Interviewer: How does a small helical protein grip a surface that mixes exposed hydrophobic side chains with arginines, a lysine and an aspartate? That is the problem posed by this site on a PPOX class probable F420-dependent enzyme from Actinomycetes.

The target sequence is: MHAGGPDFVSRVPHCMMRAMSIERGAEFAEFWAERHLCTLSTVRPDGTPHVVPVGVTLDLEAGIARVITDGASWKVKHARKAGYATVCQVDGRRWSALEGPAVVREDAESVREAERRYALRYRQPRVNSNRVVIEIQVRRVTGTV

The starting binder, 63 residues long, is: MKKGKKSLTEEEIEAEAIRLAKKAHKTPDGKGFDEAFETVLSYDLPYETRMRLLFEVDYYLDN

The predicted pose of the binder on its target:
């Protein structure tokens, strides 16, 4: 039962947009800015986990974690099918995991943005015409930082 | 602690990562990509050296 309003758009506050900022403090932000190799966990069609090393960039303001990768890889197939993924990084006692709904973006604009962010955290990516980006809308954060 | 295993130089790490990535791309059905990481994990390397090699393999595979 709606409040009788004629405009359904008025019932979707701006905080229901897909991207929301992450507020966890300076140590969290610094950990995700430091250069660390991460893992990406996805679910295979048979329900078992698939885990591989990846680079990750975290957009704190948008709440999006990005993984650039070759579109032929199994991680892409699994992320597309399951629509969910988790990334994690560990450095001694510090660890952090980010998880949420995942999509695979292939458009040039999304890939270029992800490449730019990767270059800032890691290094300039090589040319790869098959590159795609896995975007994770971060809905859950766990870890010591 | 490490068992005193030989550490690789950065040049050796890069060369091995390129070799593994080239091999993986000859079988580009996803299995080859995962096998590159499995090969690194099969080496008896110090932890820090293994992590450096994984970094370089990921870089050369995904690009």
């Amino acid at each position: 039962m709606h409040a009788g309003g004629p405009d359904f758009v008025s019932r979707v506050p701006h905080c229901m947009m897909r991207a929301m900022s992450i507020e966890r403090g300076a140590e969290f932000a610094e950990f995700w800015a430091e250069r660390h190799l991460c893992t990406l966990s996805t679910v295979r069609p048979d329900g078992t986990p698939h885990v591989v090393p990846v680079g990750v960039t975290l957009d704190l303001e948008a709440g999006i974690a990005r993984v650039i990768t070759d579109g032929a890889s199994w991680k892409v197939k699994h992320a597309r099918k399951a629509g969910y993924a988790t990334v994690c990084q560990v450095d001694g006692r510090r660890w952090s995991a980010l998880e949420g709904p995942a999509v695979v973006r292939e458009d040039a604009e999304s890939v270029r943005e992800a490449e730019r962010r990767y270059a800032l955290r890691y290094r300039q990516p090589r040319v790869n015409s098959n590159r795609v980006v896995i975007e994770i809308q971060v809905r859950r954060v766990t870890g010591t930082v | 602690m490490k068992k005193g295993k030989k550490s690789l130089t950065e040049e050796e790490i890069e060369a091995e990562a390129i070799r593994l990535a080239k091999k993986a791309h000859k079988t580009p059905d996803g299995k080859g990509f995962d096998e590159a990481f499995e090969t690194v994990l099969s080496y008896d390397l110090p932890y820090e050296t293994r992590m450096r090699l994984l970094f370089e393999v990921d870089y050369y595979l995904d690009n």

Designer: It has to cover the greasy patches while giving nearby polar groups partners to replace water. All structures and binding effects here are computed estimates, untested by experiment.

Interviewer: The first mutant combines Gly30→Trp and Asp62→Asn. What do those binder residues touch?

Designer: Gly30 grazes target Ala72, Ser73 and Trp74, while Asp62 hydrogen-bonds to target Thr69 and forms a salt bridge with Lys75. The pair is predicted to be damaging, and no reliable bound structure emerges. Added bulk or lost charge could be responsible.

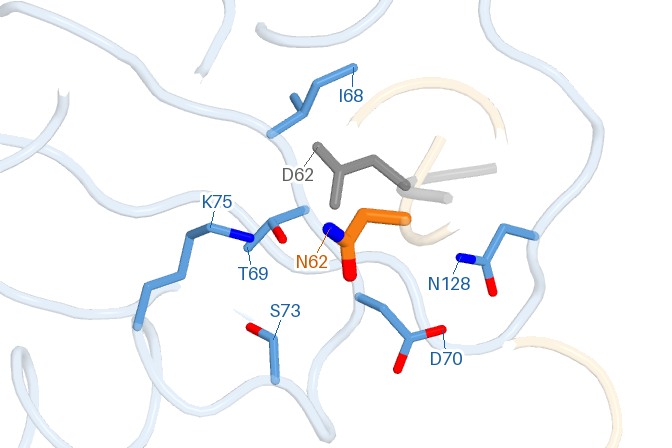
Asp62→Asn near target Thr69, Asp70 and Lys75, with the old side chain gray, the new one orange and target residues blue. These views use one predicted model apiece and draw its polar contacts as dashes; only those that persist from model to model count as bonds in the text.

Interviewer: What about Tyr60→Glu alone?

Designer: Tyr60 lies against target Arg126 and hydrogen-bonds to it through its backbone. The prediction is damaging, with the binder's placement uncertain. Glutamate offers a complementary charge, but the arginine may prefer a broad ring to rest on.

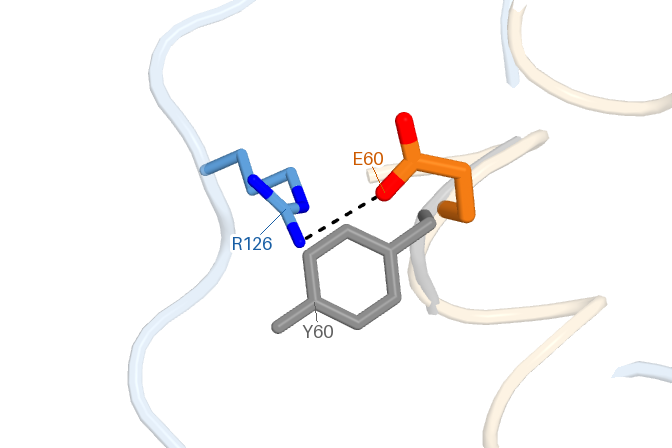
Tyr60→Glu beside target Arg126.

Interviewer: And Asp29→Phe with Asp58→Ile?

Designer: The backbone of Asp29 hydrogen-bonds to target Trp74, and Asp58 sits against target Leu37 and Val54. These edits are predicted to be damaging and yield no dependable complex. Hydrophobic neighbors evidently do not guarantee that greasier replacements fit, though either edit could be at fault.

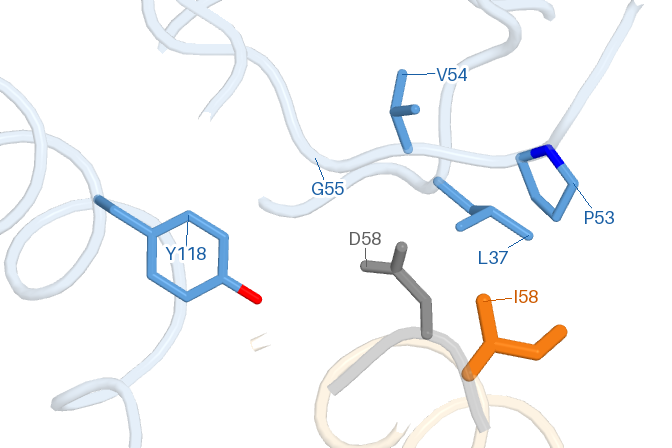
Asp58→Ile near target Leu37, Val54 and Gly55.

Interviewer: How does Met51→Gln fare?

Designer: Met51, in the third helix, only brushes target Leu37. This edit is predicted to be advantageous, making the mutant the current lead. Gln51 touches just as lightly, while binder Tyr59 gains packing against target Tyr118. The helix may settle differently, but the contacts at position 51 do not explain the gain.

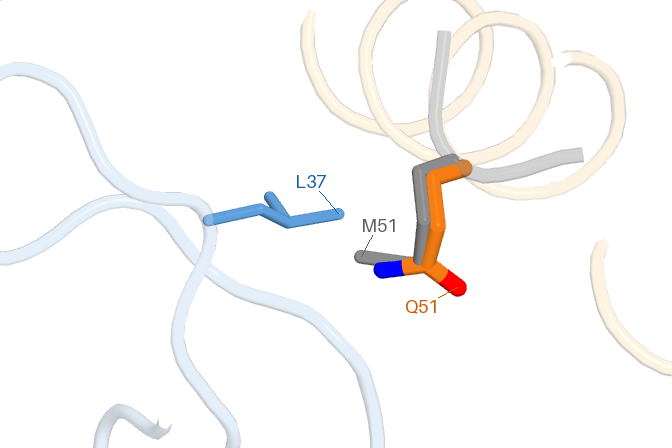
Met51→Gln beside target Leu37.

Interviewer: Suppose that lead takes Pro28→Phe, Glu56→Asp and Asn63→Gln.

Designer: Pro28 skims target Ala72, Glu56 forms a salt bridge with target Arg123, and the backbone of Asn63 hydrogen-bonds to target Arg131. Together they come out as damaging in the prediction. Yet Asp56 keeps the bridge, Phe28 remains peripheral, and Gln63 adds hydrogen bonds to target Ile68 and Asn128, plus packing on Tyr118. The contacts leave this loss unexplained.

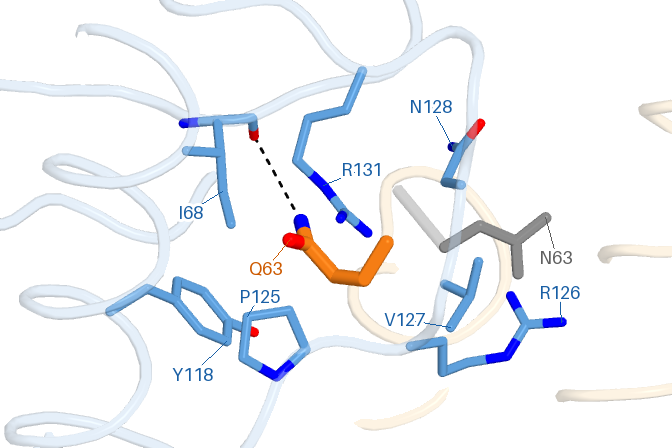
Asn63→Gln among target Ile68, Tyr118, Asn128 and Arg131.

Interviewer: What if Lys3→Leu accompanies Tyr60→Glu?

Designer: Lys3 has no lasting contact with the target, and Tyr60 still rests on target Arg126. The combination is predicted to be damaging, with no clear binding position. Since Tyr60→Glu also hurt alone, losing the ring is the likelier cause.

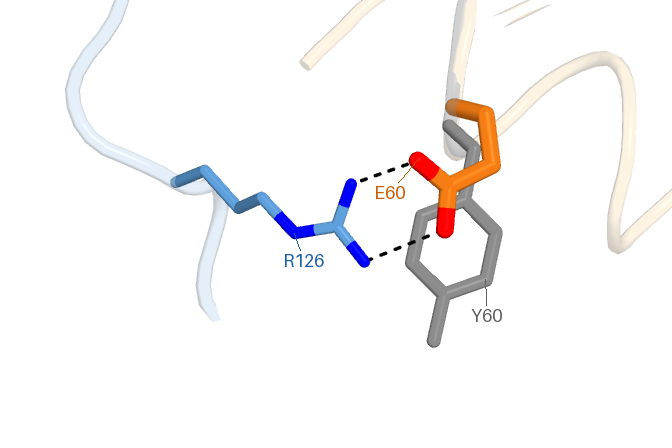
Tyr60→Glu next to target Arg126.

Interviewer: How about Asp34→Glu with Asn63→Gln?

Designer: Asp34, in the second helix, hydrogen-bonds to target His50 and nestles against it and Trp74. Asn63 has its backbone bond to target Arg131. Damaging is the predicted verdict, and the docking becomes uncertain. Both edits preserve the functional group but add a methylene, so reach may matter at one or both positions.

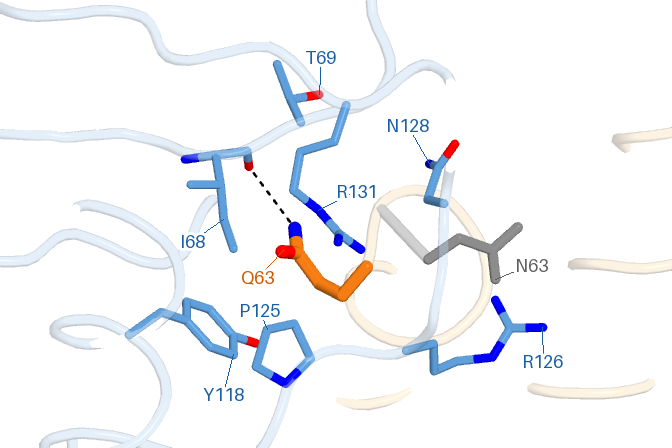
Asn63→Gln near target Tyr118, Asn128 and Arg131.

Interviewer: Take Phe37→Pro, Asp58→Asn and Tyr60→Phe together.

Designer: Phe37 covers target Val52 and Pro53, Asp58 meets target Val54, and Tyr60 leans on target Arg126. This mutant is predicted to be damaging, leaving no trustworthy arrangement to inspect. Proline could disrupt the second helix, but a charge and a hydroxyl disappear too.

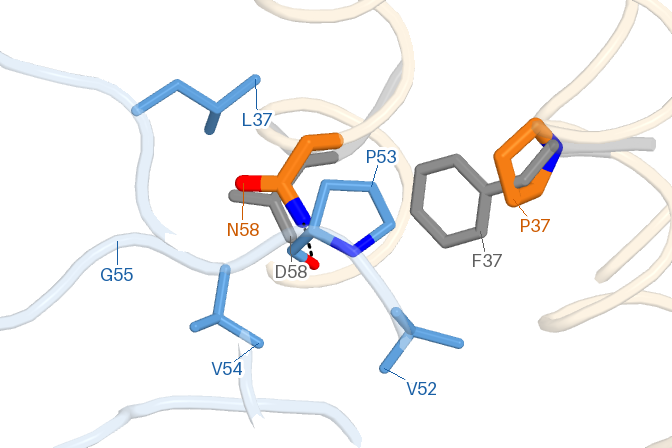
Asp58→Asn and Phe37→Pro near target Val52, Pro53 and Val54.

Interviewer: What happens with Lys31→Trp and Asp34→Ile?

Designer: Both original residues press against target Trp74, and Asp34 also hydrogen-bonds to target His50. The predicted effect is severely damaging, without a credible complex. Isoleucine cannot supply that side-chain hydrogen bond, and the new tryptophan may crowd the target's own.

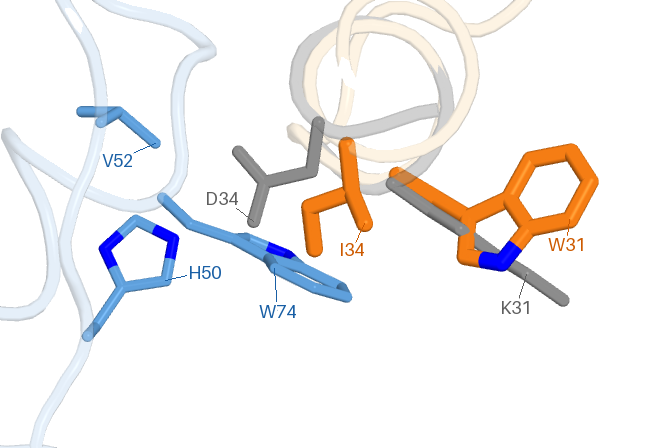
Asp34→Ile and Lys31→Trp near target His50 and Trp74, with the mutant overlaid on the earlier design's pose.

Interviewer: Consider Tyr59→Glu, Leu61→Trp and Asp62→Gly.

Designer: Tyr59 packs against target Tyr118, Arg123 and Arg126 and hydrogen-bonds to the backbone of Gln124. Leu61 grazes target Asp70, and Asp62 bonds to target Thr69. The set is predicted to be heavily damaging, with no settled binding mode. Removing a well-connected ring and a polar anchor could explain it, although the edits cannot be separated.

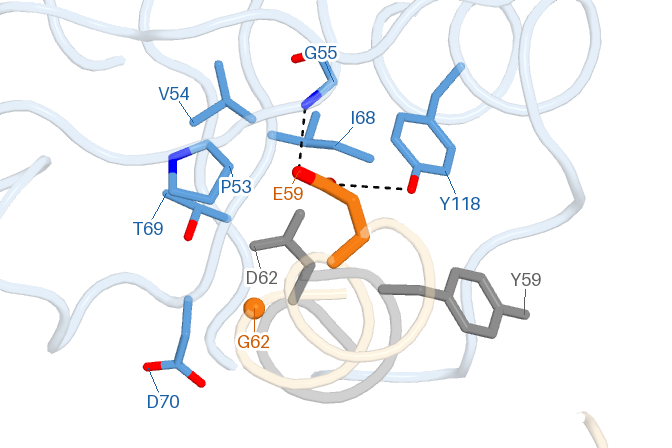
Tyr59→Glu and Asp62→Gly near target Thr69, Asp70 and Tyr118.

Interviewer: And Phe33→Trp, Phe55→Val and Glu56→Tyr?

Designer: Phe33 lies on target Asp70 and Ser73, Phe55 on target Arg35, Leu37 and Tyr122, and Glu56 pairs with target Arg123. Predictions make this severely damaging, and the binder's position is unresolved. Valine may leave a gap, tyrosine forfeits the salt bridge, and tryptophan may be too large.

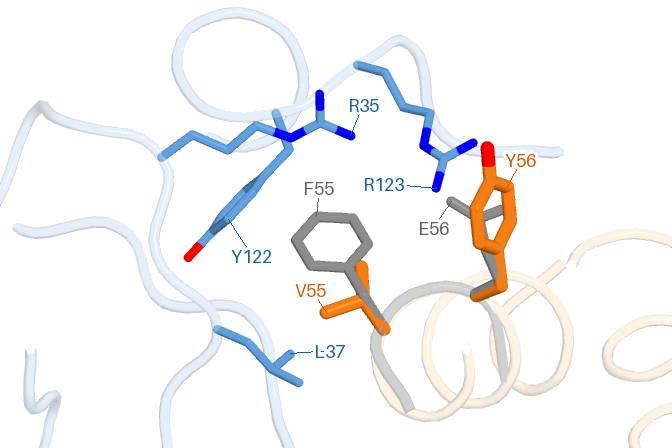
Phe55→Val and Glu56→Tyr near target Arg35, Leu37, Tyr122 and Arg123, with the mutant overlaid on the earlier design's pose.

Interviewer: What does His25→Lys do by itself?

Designer: His25, in the first helix, makes glancing contact with target Asp70. The edit is predicted to be damaging. Binder Asn63 gains a hydrogen bond to target Tyr118, but Lys25 sits near the positive target Arg126 without forming a salt bridge. Uncompensated repulsion is a plausible cost.

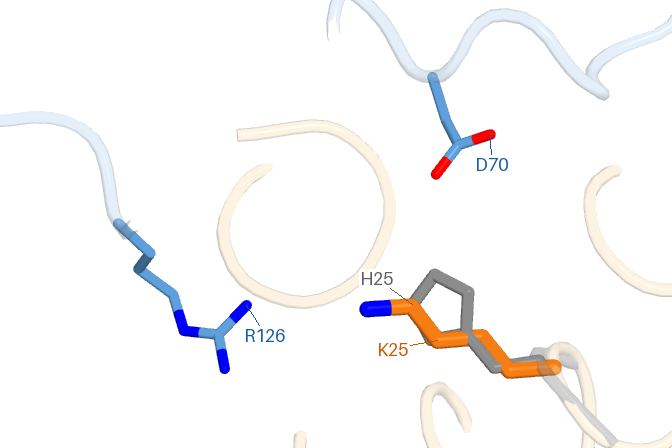
His25→Lys near target Asp70 and Arg126.

Interviewer: What of Asp34→Glu paired with Glu56→Gln?

Designer: Asp34 contacts target His50 and Trp74, while Glu56 bridges to target Arg123. A strongly damaging effect is predicted, and no convincing complex forms. Glutamine removes the charge pairing, and glutamate may overreach at 34. Every replacement of Asp34 so far accompanies a loss, though never alone.

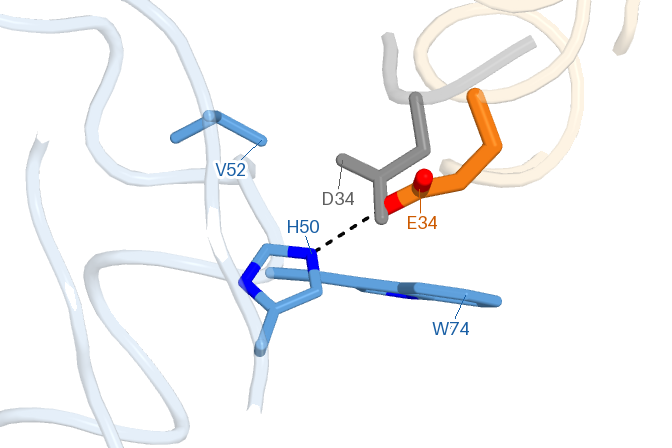
Asp34→Glu near target His50, Val52 and Trp74.

Interviewer: How do Glu14→Leu, His25→Lys and Asn63→Gly behave together?

Designer: Glu14 makes no persistent target contact, His25 brushes target Asp70, and Asn63 bonds through its backbone to target Arg131. This mutant is predicted to be highly advantageous and becomes the current lead. Leu14 stays clear of the interface. Lys25 remains near target Arg126 but now forms a salt bridge with Asp70. Gly63 keeps the bond to target Arg131 and adds a backbone-to-backbone one with Arg126. Perhaps glycine lets the terminus settle so that lysine finds its partner. Lysine alone hurt, so context matters, but no single edit can take the credit.

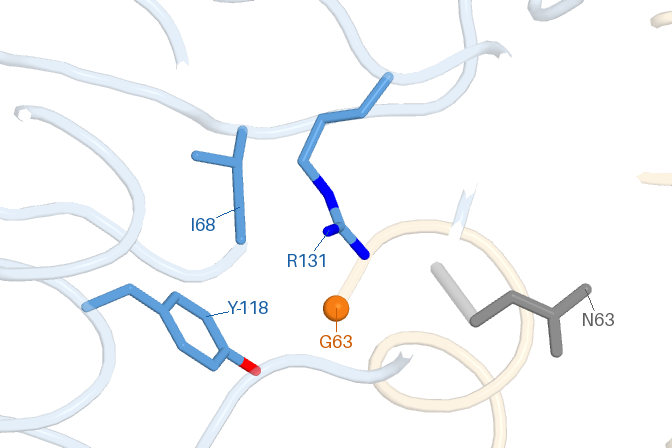
Asn63→Gly near target Ile68, Tyr118 and Arg131, with the old binder overlaid on the new pose.

Interviewer: From there, what about Pro28→Gly and Asp58→Glu?

Designer: Pro28 skims target Ala72. Asp58 packs against target Val54 and here hydrogen-bonds to the backbone of Gly55. The pair is predicted to be advantageous, and both edits enter the current lead. Gly28 remains marginal. Glu58 keeps the old contacts, adds packing on target Leu37 and Tyr118, and hydrogen-bonds to Tyr118, while binder Phe37 loses target Val52. Longer reach may help, but so may a more flexible loop.

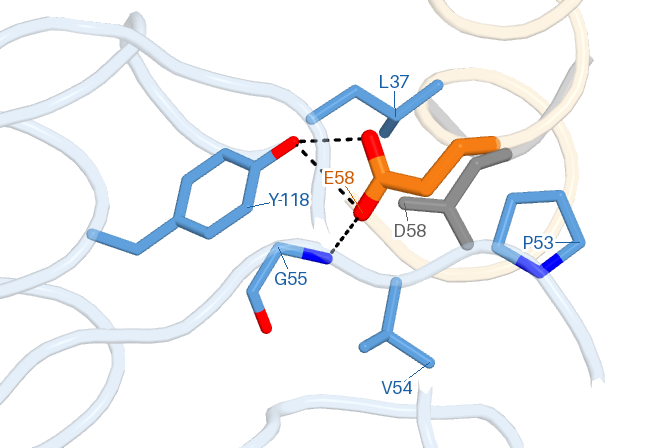
Asp58→Glu among target Leu37, Val54, Gly55 and Tyr118.

Interviewer: And Phe33→Met with Glu58→Asp?

Designer: Phe33 rests on target Asp70, Ala72 and Ser73, and Glu58 spans target Leu37, Val54, Gly55 and Tyr118. The change is predicted to be tolerated, with about the same result, so the current lead stands. Met33 covers the same residues, while Asp58 loses only Tyr118. That contact therefore seems dispensable, unless methionine compensates.

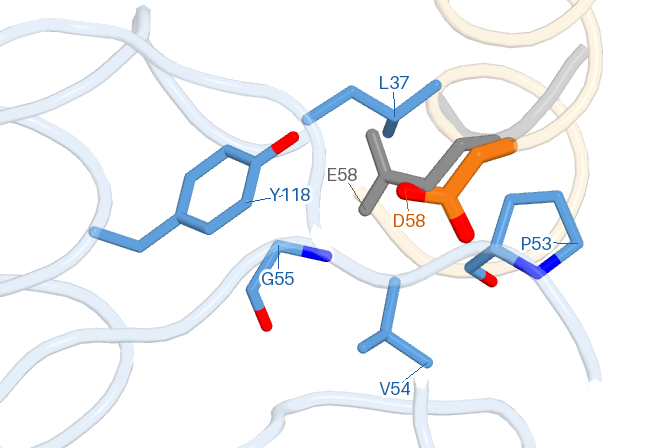
Glu58→Asp near target Leu37, Val54, Gly55 and Tyr118.

Interviewer: Which design is best overall?

Designer: The one carrying Glu14→Leu, His25→Lys, Pro28→Gly, Met51→Gln, Asp58→Glu and Asn63→Gly. It is predicted to bind far better than the start, with a confidently modeled interface.

Its sequence is: MKKGKKSLTEEEILAEAIRLAKKAKKTGDGKGFDEAFETVLSYDLPYETRQRLLFEVEYYLDG

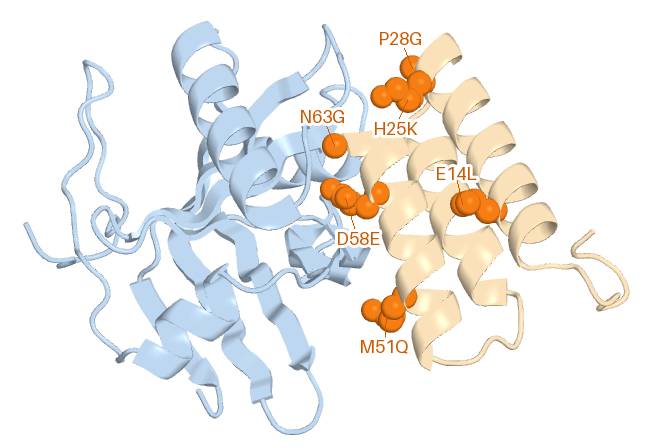
The final complex, with the target pale blue, the binder pale orange and side chains that differ from the start as orange spheres.

Interviewer: So what does this target want from a binder?

Designer: The predictions favor aromatic rings on the third helix: Phe55 against target Arg35, Leu37 and Tyr122, Tyr59 against target Tyr118, Arg123 and Arg126, and Tyr60 on that last arginine. They favor acids among those rings, with Glu56 facing target Arg123, either acid at 58 by the backbone of target Gly55, and Asp62 at target Thr69 and Lys75.

On the second helix, they support Lys31 and a short Asp34 around target Trp74 and His50, Phe37 on target Pro53, and phenylalanine or methionine at 33. Glutamine is favored at 51 and, in combination, glycine at 28 and 63.

They argue against trading these rings for acids or small side chains, neutralizing the acidic anchors, and placing lysine at 25 without its salt bridge to target Asp70. Most of these preferences come from combined edits, so they are firmer as a pattern than position by position.